The starting design is a 118-residue nanobody modelled against a ClbS/DfsB family four-helix bundle protein from an unclassified Burkholderia.

Target sequence: MAIPQTRQELLDAIRTTYEKLAADLAGVPPERAREATLEGHARGTRMSAADLVAYLIGWNQLVLKWCDASAHGRPVDFPDTGYKWNELGRLAQKFYADHAHDDYPGLLHRFADVHARIVSLVERETDESLYGARWYEKYTLGRMIQFNTSSPYANARARLRKWKKAHGIT

Starting nanobody: QVQLVESGGGLVQAGGSLRLSCVVSGSIDGLVIMGWYRQAPGKQRELVAAINDFGSTKYVDSVKGRFTISKDNAKKTVYLQMNSLKPEDTADYFCNLSFLRDLPNSVWGQGTQVTVSS

Backbone model:
């Protein structure tokens, strides 16, 4: 998949990768959603399908938090307040814990909600605001959004399909 | 497909310095962490130093203050400056590229030998 270079390309990537992932997530039986048998994002760890959804919600919410702070002239704490980029294992555990008590259908609904907010965020931007200048370090805003939305959605779908095949889920 | 090529290894006396280079070829689609690992004969491969796309670094305790990891984005190169070398730093040194959101998805170089004589 080509890297988005315009607002419309970014929207298309986010929507398409979300729709494909959401369809595959709906195919996971709720009683199996908490089985910690997926390879985790950190070496030597395991996670569940529910943890994977919680992880994606967490990153999408951070994008919304970053953009809100930036829009109001406030400092942005990257990746999140109290975390550094070399502490992403800790951050993933926080995302899992934030949703540890959500049932799977409710978790999928929360993912749909945050995804809709991401789409609305991008719809309010322009090609210039997304791609016209560096926004964080060497990256444009559009690139930072893509890193935390469409790219992880596509990766999550590949992980989920591998897991479904290995564990007999159709 | 990303490929990593290390260079800069060699024989050096204790107290000396070397700079290792790791050149990245191919397209990277994602945030990455790059690192140097080393493996002495009969030992497990261990992390030496790492640097992510945002400049955050990490070092194993035994090299803190002696080794510095850095990168040059224009040259697509990651460096390990090794000062005050000790015989126990003798090892094969390997460059690694891992995806920040998928650490098991990683690429290894072929390695470069560093030998520190007393």

Every structure and outcome here is a computed prediction, not a measurement. Numbering runs sequentially along each chain and follows no antibody scheme.

All three binding loops meet the target. In CDR1, D29 forms a salt bridge with target R143, and L31 lies against target Y139 and F147. CDR2 sets F54 into a largely aromatic patch. CDR3 stretches from target W59 and the helix bearing N148 and R159 to the target loop spanning E39 to R43. Each step makes replacements in the best design so far, the incumbent, and is judged against it.

The first step is T57S, at a CDR2 threonine with no lasting target contact. The predicted affinity of the variant, set against the incumbent, comes out about even. Serine finds no partner either, so the missing methyl group probably matters little. The starting design stays.

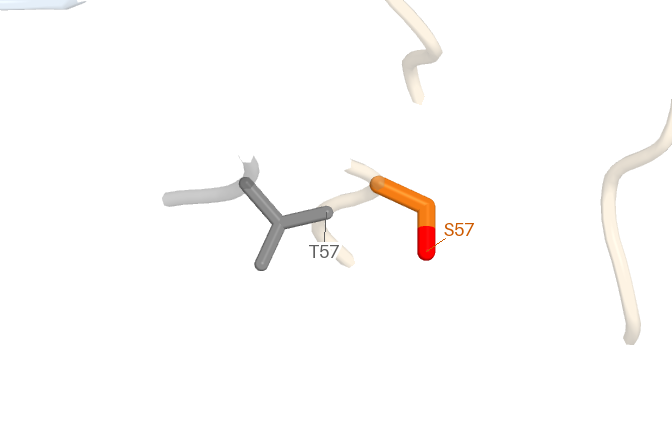
T57S, with the old side chain gray and the new one orange; target residues, blue in these close-ups, are too distant to be drawn here. These views use one predicted model apiece and draw its polar contacts as dashes; the discussion ignores those that don't recur across predictions.

Next, P104A replaces a CDR3 proline that rests against target E39, A42 and R43. The change is predicted to be roughly neutral for binding and is not kept. Alanine only grazes target H41 and R43, while binder D53 settles against target Y139. The proline's packing appears dispensable.

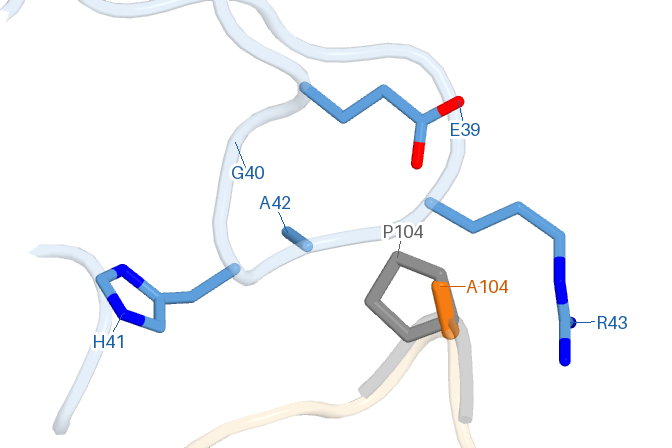
P104A beside target E39, G40, H41, A42 and R43.

Step three combines G30N, F54Y, T57S and P104N. F54 nestles among target W85, Y136, E137, Y139 and M144, G30 brushes target R143 and F147, T57 is free, and P104 leans on the target loop. For this variant, the computed strength of binding shrinks. It cannot be placed reliably on the target. Tyrosine's hydroxyl may suit the aromatic patch poorly, but either asparagine could also be responsible.

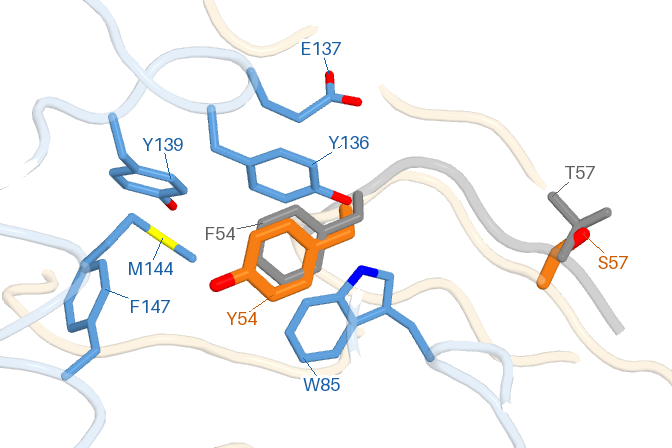
F54Y and T57S, with target residues including W85, Y136, Y139 and M144.

F54A removes the ring from that patch, while D102E lengthens a CDR3 acid that hydrogen-bonds to target N155 and pairs with target R159. Next to the incumbent, the variant is expected to bind worse. No dependable bound structure emerges. Losing a large, buried nonpolar surface is a plausible cause, though the longer acid may contribute.

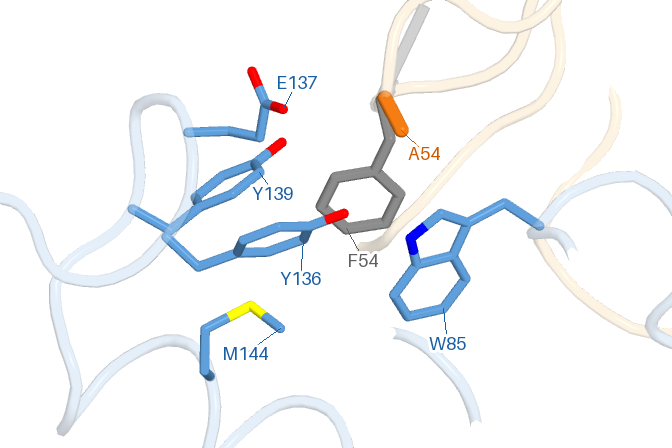
F54A laid onto the earlier design's pose, with target W85, Y136, E137, Y139 and M144.

R101D reverses a charge in CDR3, where arginine lies against target W59 and hydrogen-bonds to target N148 and the backbone of target F147. The variant's modelled affinity comes out behind the incumbent's, and its position on the target is uncertain. Aspartate is probably too short to reproduce the packing, and its carboxylate cannot donate hydrogen bonds as arginine does.

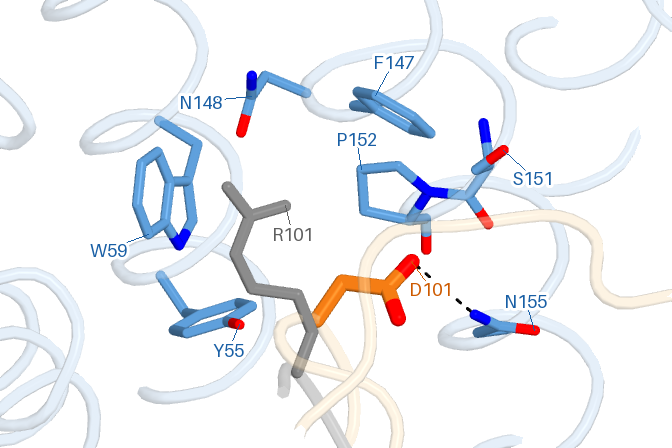
R101D among target residues including Y55, W59, F147 and N148.

Step six makes L31T, R101L, L103D and P104R. L31 touches target Y139 and F147, R101 reaches target W59 and N148, and the backbone of L103 bonds to target H41 and R43, in the loop where binder P104 also rests. Together the changes hurt predicted binding. The new contacts cannot be read with confidence, so lost packing, lost hydrogen bonds and the added charges all remain possible causes.

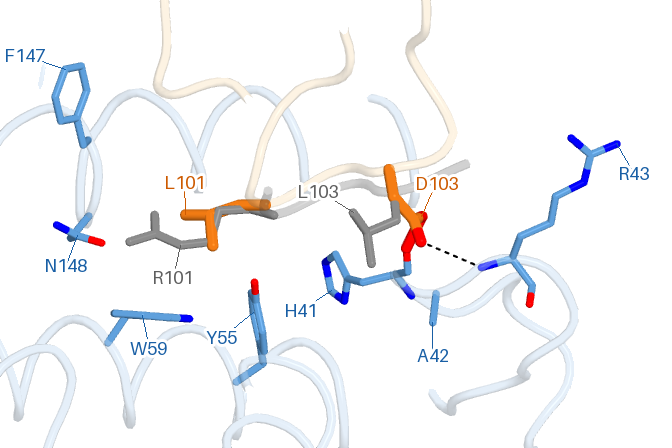
R101L and L103D, with target residues including H41, R43, W59 and N148.

F54W and L100W enlarge two hydrophobic side chains, one in the aromatic patch and the other against target L88. For this pair, the expected strength of binding falls. The model offers no trustworthy arrangement of the complex. Tryptophan may be too bulky for one site or both, since hydrophobic contact depends on shape as well as area.

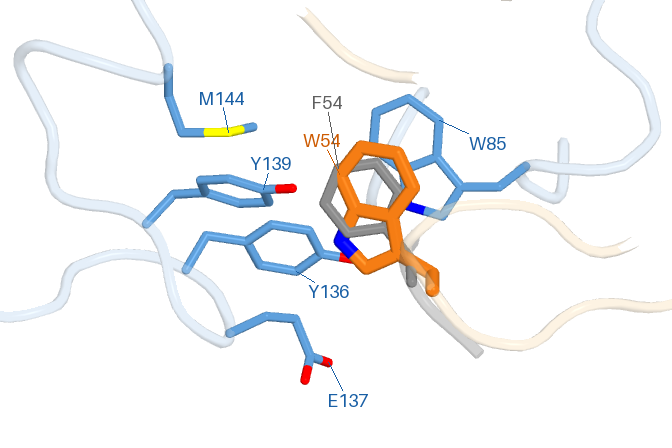
F54W with target W85, Y136, E137, Y139 and M144.

Step eight brings N52L, D53S, S56A and S106G. D53 hydrogen-bonds to target Y139, N52 skims target W85 and N86, S106 skims target R43, and S56 has no regular partner. Next to the incumbent, still the starting design, the variant is predicted to bind worse. Its placement is unresolved, so contacts cannot say which replacement is costly.

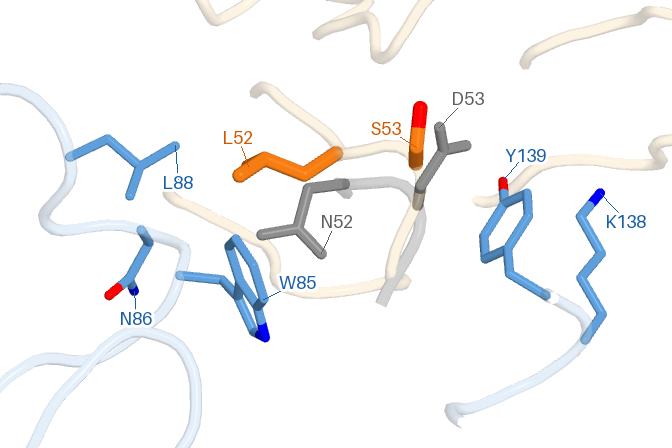
N52L and D53S near target W85, N86, L88, K138 and Y139.

R101Q and P104S exchange the arginine at target W59, F147 and N148 and the proline at target E39, A42 and R43 for neutral polar residues. The variant's predicted affinity comes out far ahead, and it becomes the incumbent.

Q101 keeps the contact with target W59 and the hydrogen bond to target N148, and its backbone now bonds to target Y55. S104 hydrogen-bonds to the backbone of target G40 and pairs backbone to backbone with target H41. Elsewhere, binder D53 gains a salt bridge with target K138 and packing against target Y139, which binder F54 gives up. Glutamine plausibly supplies reach and a hydrogen-bond donor without placing charge among aromatic rings, while serine has the backbone NH that proline lacks. Neither replacement can be credited alone.

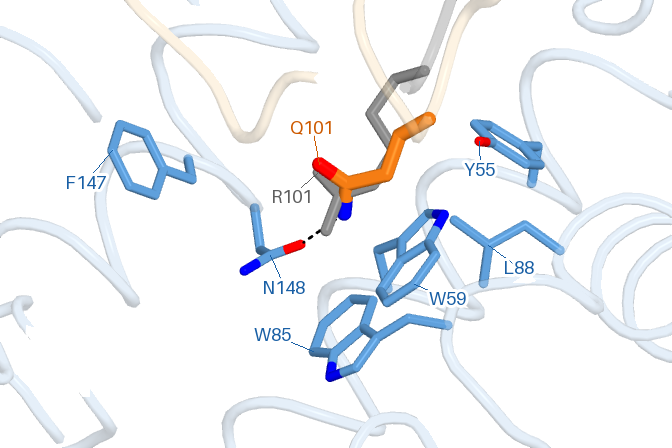
R101Q with target Y55, W59, W85, L88, F147 and N148.

In CDR1, I28E and G30W replace an isoleucine whose backbone bonds to target R143 and a glycine that just reaches target F147. The changes hurt modelled binding and are dropped. E28 keeps the backbone bond, and W30 lies against target S151 and N155. Binder F54, L100 and S104 also gain contacts, but D29 loses the hydrogen bonds it has in the incumbent to target Q146 and S151, and L31 leaves target W85. The large ring may be displacing its own loop, although the glutamate's share is unknown.

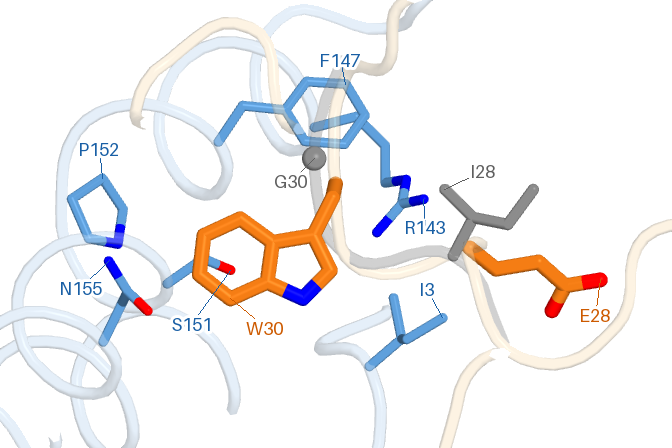
G30W and I28E, with target residues including R143, F147, S151 and N155.

F99L alters a CDR3 phenylalanine that has no persistent contact with the target. For this variant, the predicted strength of binding grows, and L99 is carried forward. Leucine makes only glancing contact with target N155, which does not explain the gain. A smaller side chain may let CDR3 settle more easily into its bound shape.

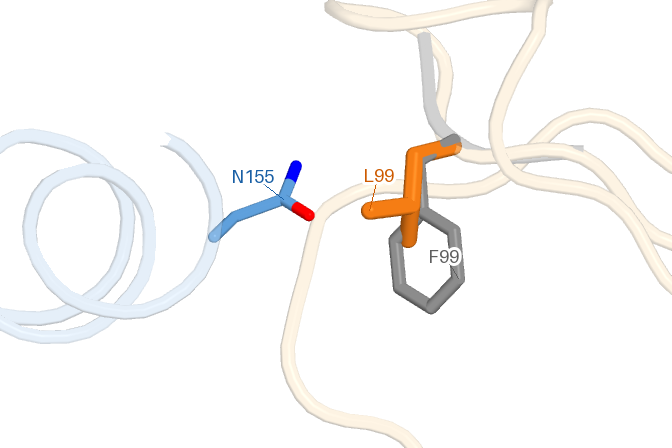
F99L near target N155.

Step twelve pairs L31D with N96Q. In the incumbent, L31 sits among target W85, Y139 and F147, and N96 hydrogen-bonds to target R43. The variant is computed to bind far worse than the incumbent, with no clear docking position. Burying a carboxylate among aromatic rings is the likelier cause, since it gives up water and gets little back, but the longer amide at binder position 96 may add to the loss.

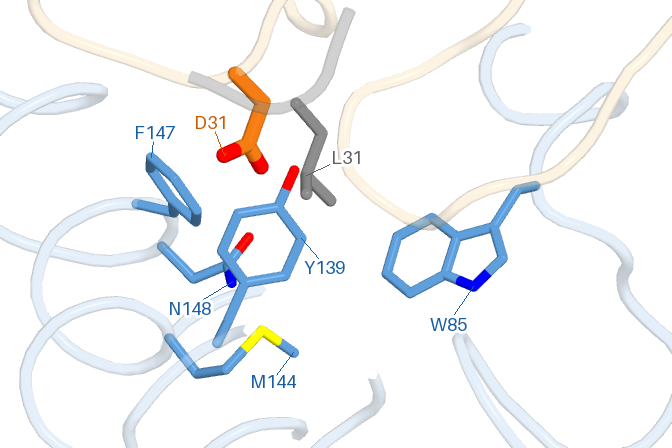
L31D with target W85, Y139, M144, F147 and N148.

N105L replaces a CDR3 asparagine that hydrogen-bonds to target N155. The variant's computed affinity, set against the incumbent, comes out ahead, so L105 is kept. Leucine now rests against target N155. Binder S104 trades its bond to the backbone of target G40 for one to target R159, and binder D102 lets go of target N155. Exposed hydrogen bonds compete with water, so nonpolar packing may be worth more here, even against a polar residue.

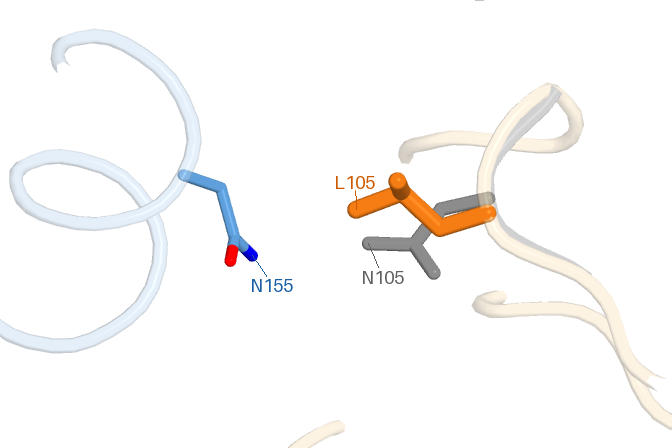
N105L beside target N155.

G30D puts an acid where glycine lightly touches target Y139 and F147. The change is predicted to hurt binding, and the incumbent stands. D30 merely brushes target F147, S151 and N155. Binder D29 gains contact with target I3, but L31 parts from target W85, and D53 loses its salt bridge to target K138 and its packing against target Y139. In this setting, the acid seems to disturb nearby contacts without finding a firm partner of its own.

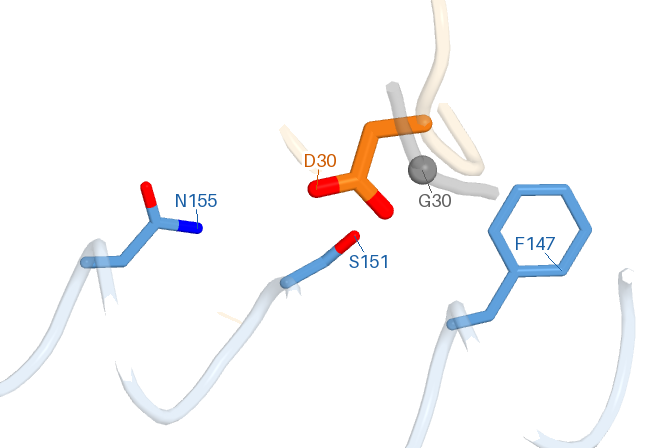
G30D near target F147, S151 and N155.

D29E lengthens the acid that pairs with target R143 and hydrogen-bonds to target Q146 and S151. The modelled strength of binding persists at about the same level, and D29 stays. Glutamate bonds to target Q146 and, through its backbone, to target S151, but lacks the salt bridge. That charge pair may therefore contribute little.

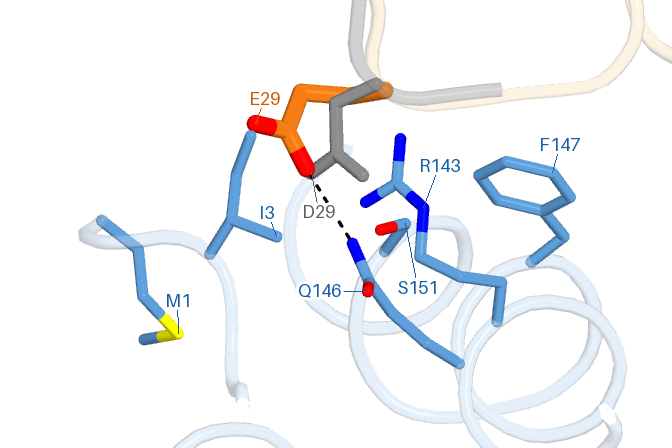
D29E with target residues including I3, R143, Q146 and S151.

Step sixteen makes L31Q, F54H, N96F and D102S. L31 and F54 cover the aromatic patch, N96 bonds to target R43, and D102 touches target H41 while pairing with target R159. Next to the incumbent, the variant is predicted to bind far worse. The nanobody shifts, bringing Q31 to target G40 and H41 and binder H54 to target E39. F96 has no stable partner, and S102 scarcely reaches target S151. Making both hydrophobic anchors more polar may release the patch, though all four replacements could play a part.

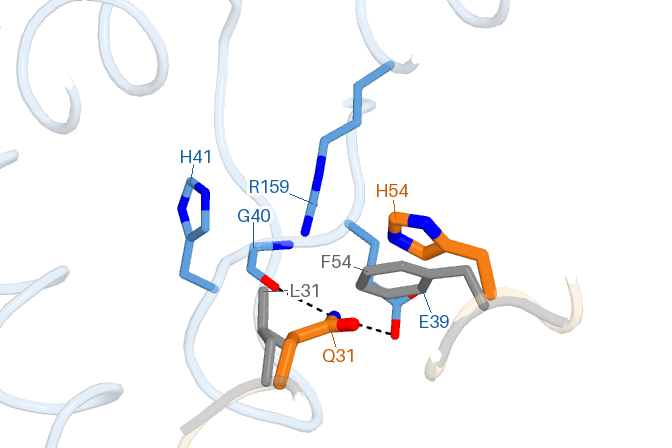
L31Q and F54H, with the incumbent laid onto the variant's pose, beside target E39, G40, H41 and R159.

D53N and D102N turn two acids into amides of similar shape. D53 pairs with target K138 and contacts target Y139, while D102 pairs with target R159 and contacts target H41. The variant's expected affinity comes out far behind. N53 still hydrogen-bonds to target Y139, and N102 touches target H41 and hydrogen-bonds to target R159, but both salt bridges are gone. Charge itself probably matters at one or both sites.

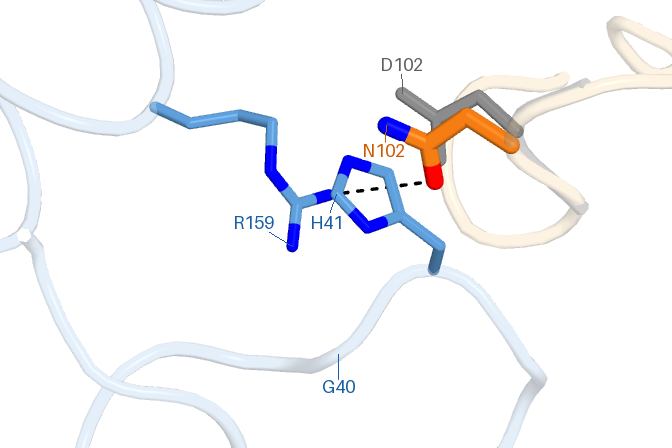
D102N with target G40, H41 and R159.

Step eighteen combines G30D, G55D, S98A and L103E. G30 grazes target Y139 and F147, G55 has no settled contact, and S98 hydrogen-bonds to target R43. L103 pairs its backbone with that of target H41 and lies against target A42 and R43. The changes help predicted binding, and all four are carried forward.

E103 keeps leucine's contacts and adds a hydrogen bond to the backbone of target R43, a residue that A98 hardly touches. D30 now hydrogen-bonds to target N155, and D55 stays free. Binder D29, N52 and F54 gain contacts with target I3, W85 and M144 respectively, while L31 leaves target W85 and D53 loses its bonds to target K138 and Y139. Glutamate plausibly suits the arginine-bearing loop, but its effect is not isolated. G30D, unfavorable alone, may be helped or simply outweighed by its companions.

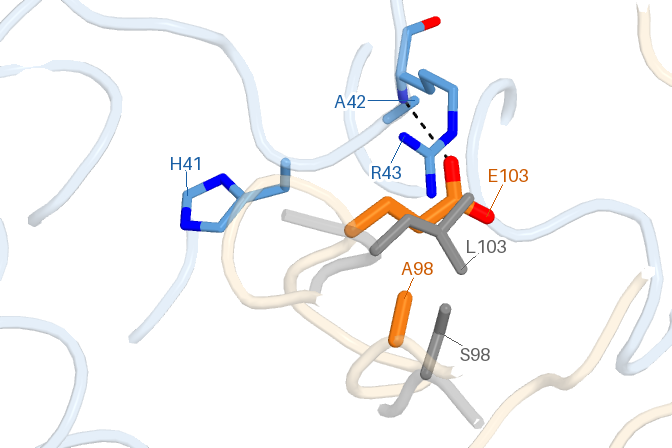
L103E and S98A beside target H41, A42 and R43.

This incumbent is the best design overall, with a confidently modelled interface and far better predicted binding than the start. It carries G30D, G55D, S98A, F99L, R101Q, L103E, P104S and N105L.

Final nanobody: QVQLVESGGGLVQAGGSLRLSCVVSGSIDDLVIMGWYRQAPGKQRELVAAINDFDSTKYVDSVKGRFTISKDNAKKTVYLQMNSLKPEDTADYFCNLALLQDESLSVWGQGTQVTVSS

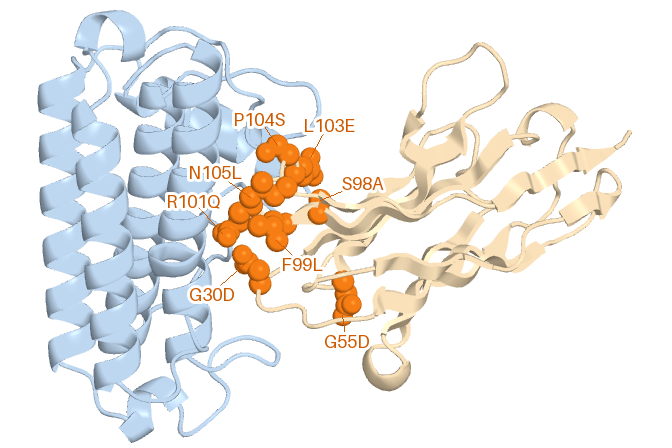
The whole final complex, with the target pale blue, the binder pale orange and the side chains that differ from the start as orange spheres.

The predictions favor a binder that covers the target's aromatic patch with hydrophobic L31 and F54 and meets the neighboring helices and loop with CDR3. There they favor leucine at 100, a neutral amide at 101 against target Y55, W59 and N148, and an acid at 102 facing target R159. Glutamate at 103 and serine at 104 fit along the target's E39 to R43 loop. The leucines at 99 and 105 have the cleanest support, since each improves predicted binding on its own, whereas positions 29 and 57 tolerate conservative replacements.

The predictions disfavor aspartate at binder position 101 and neutralizing D53 and D102 together. On the less direct evidence of combined replacements, they also argue against polar residues at 31, tryptophan at 30 or 100, and exchanging F54 for anything smaller, larger or more polar.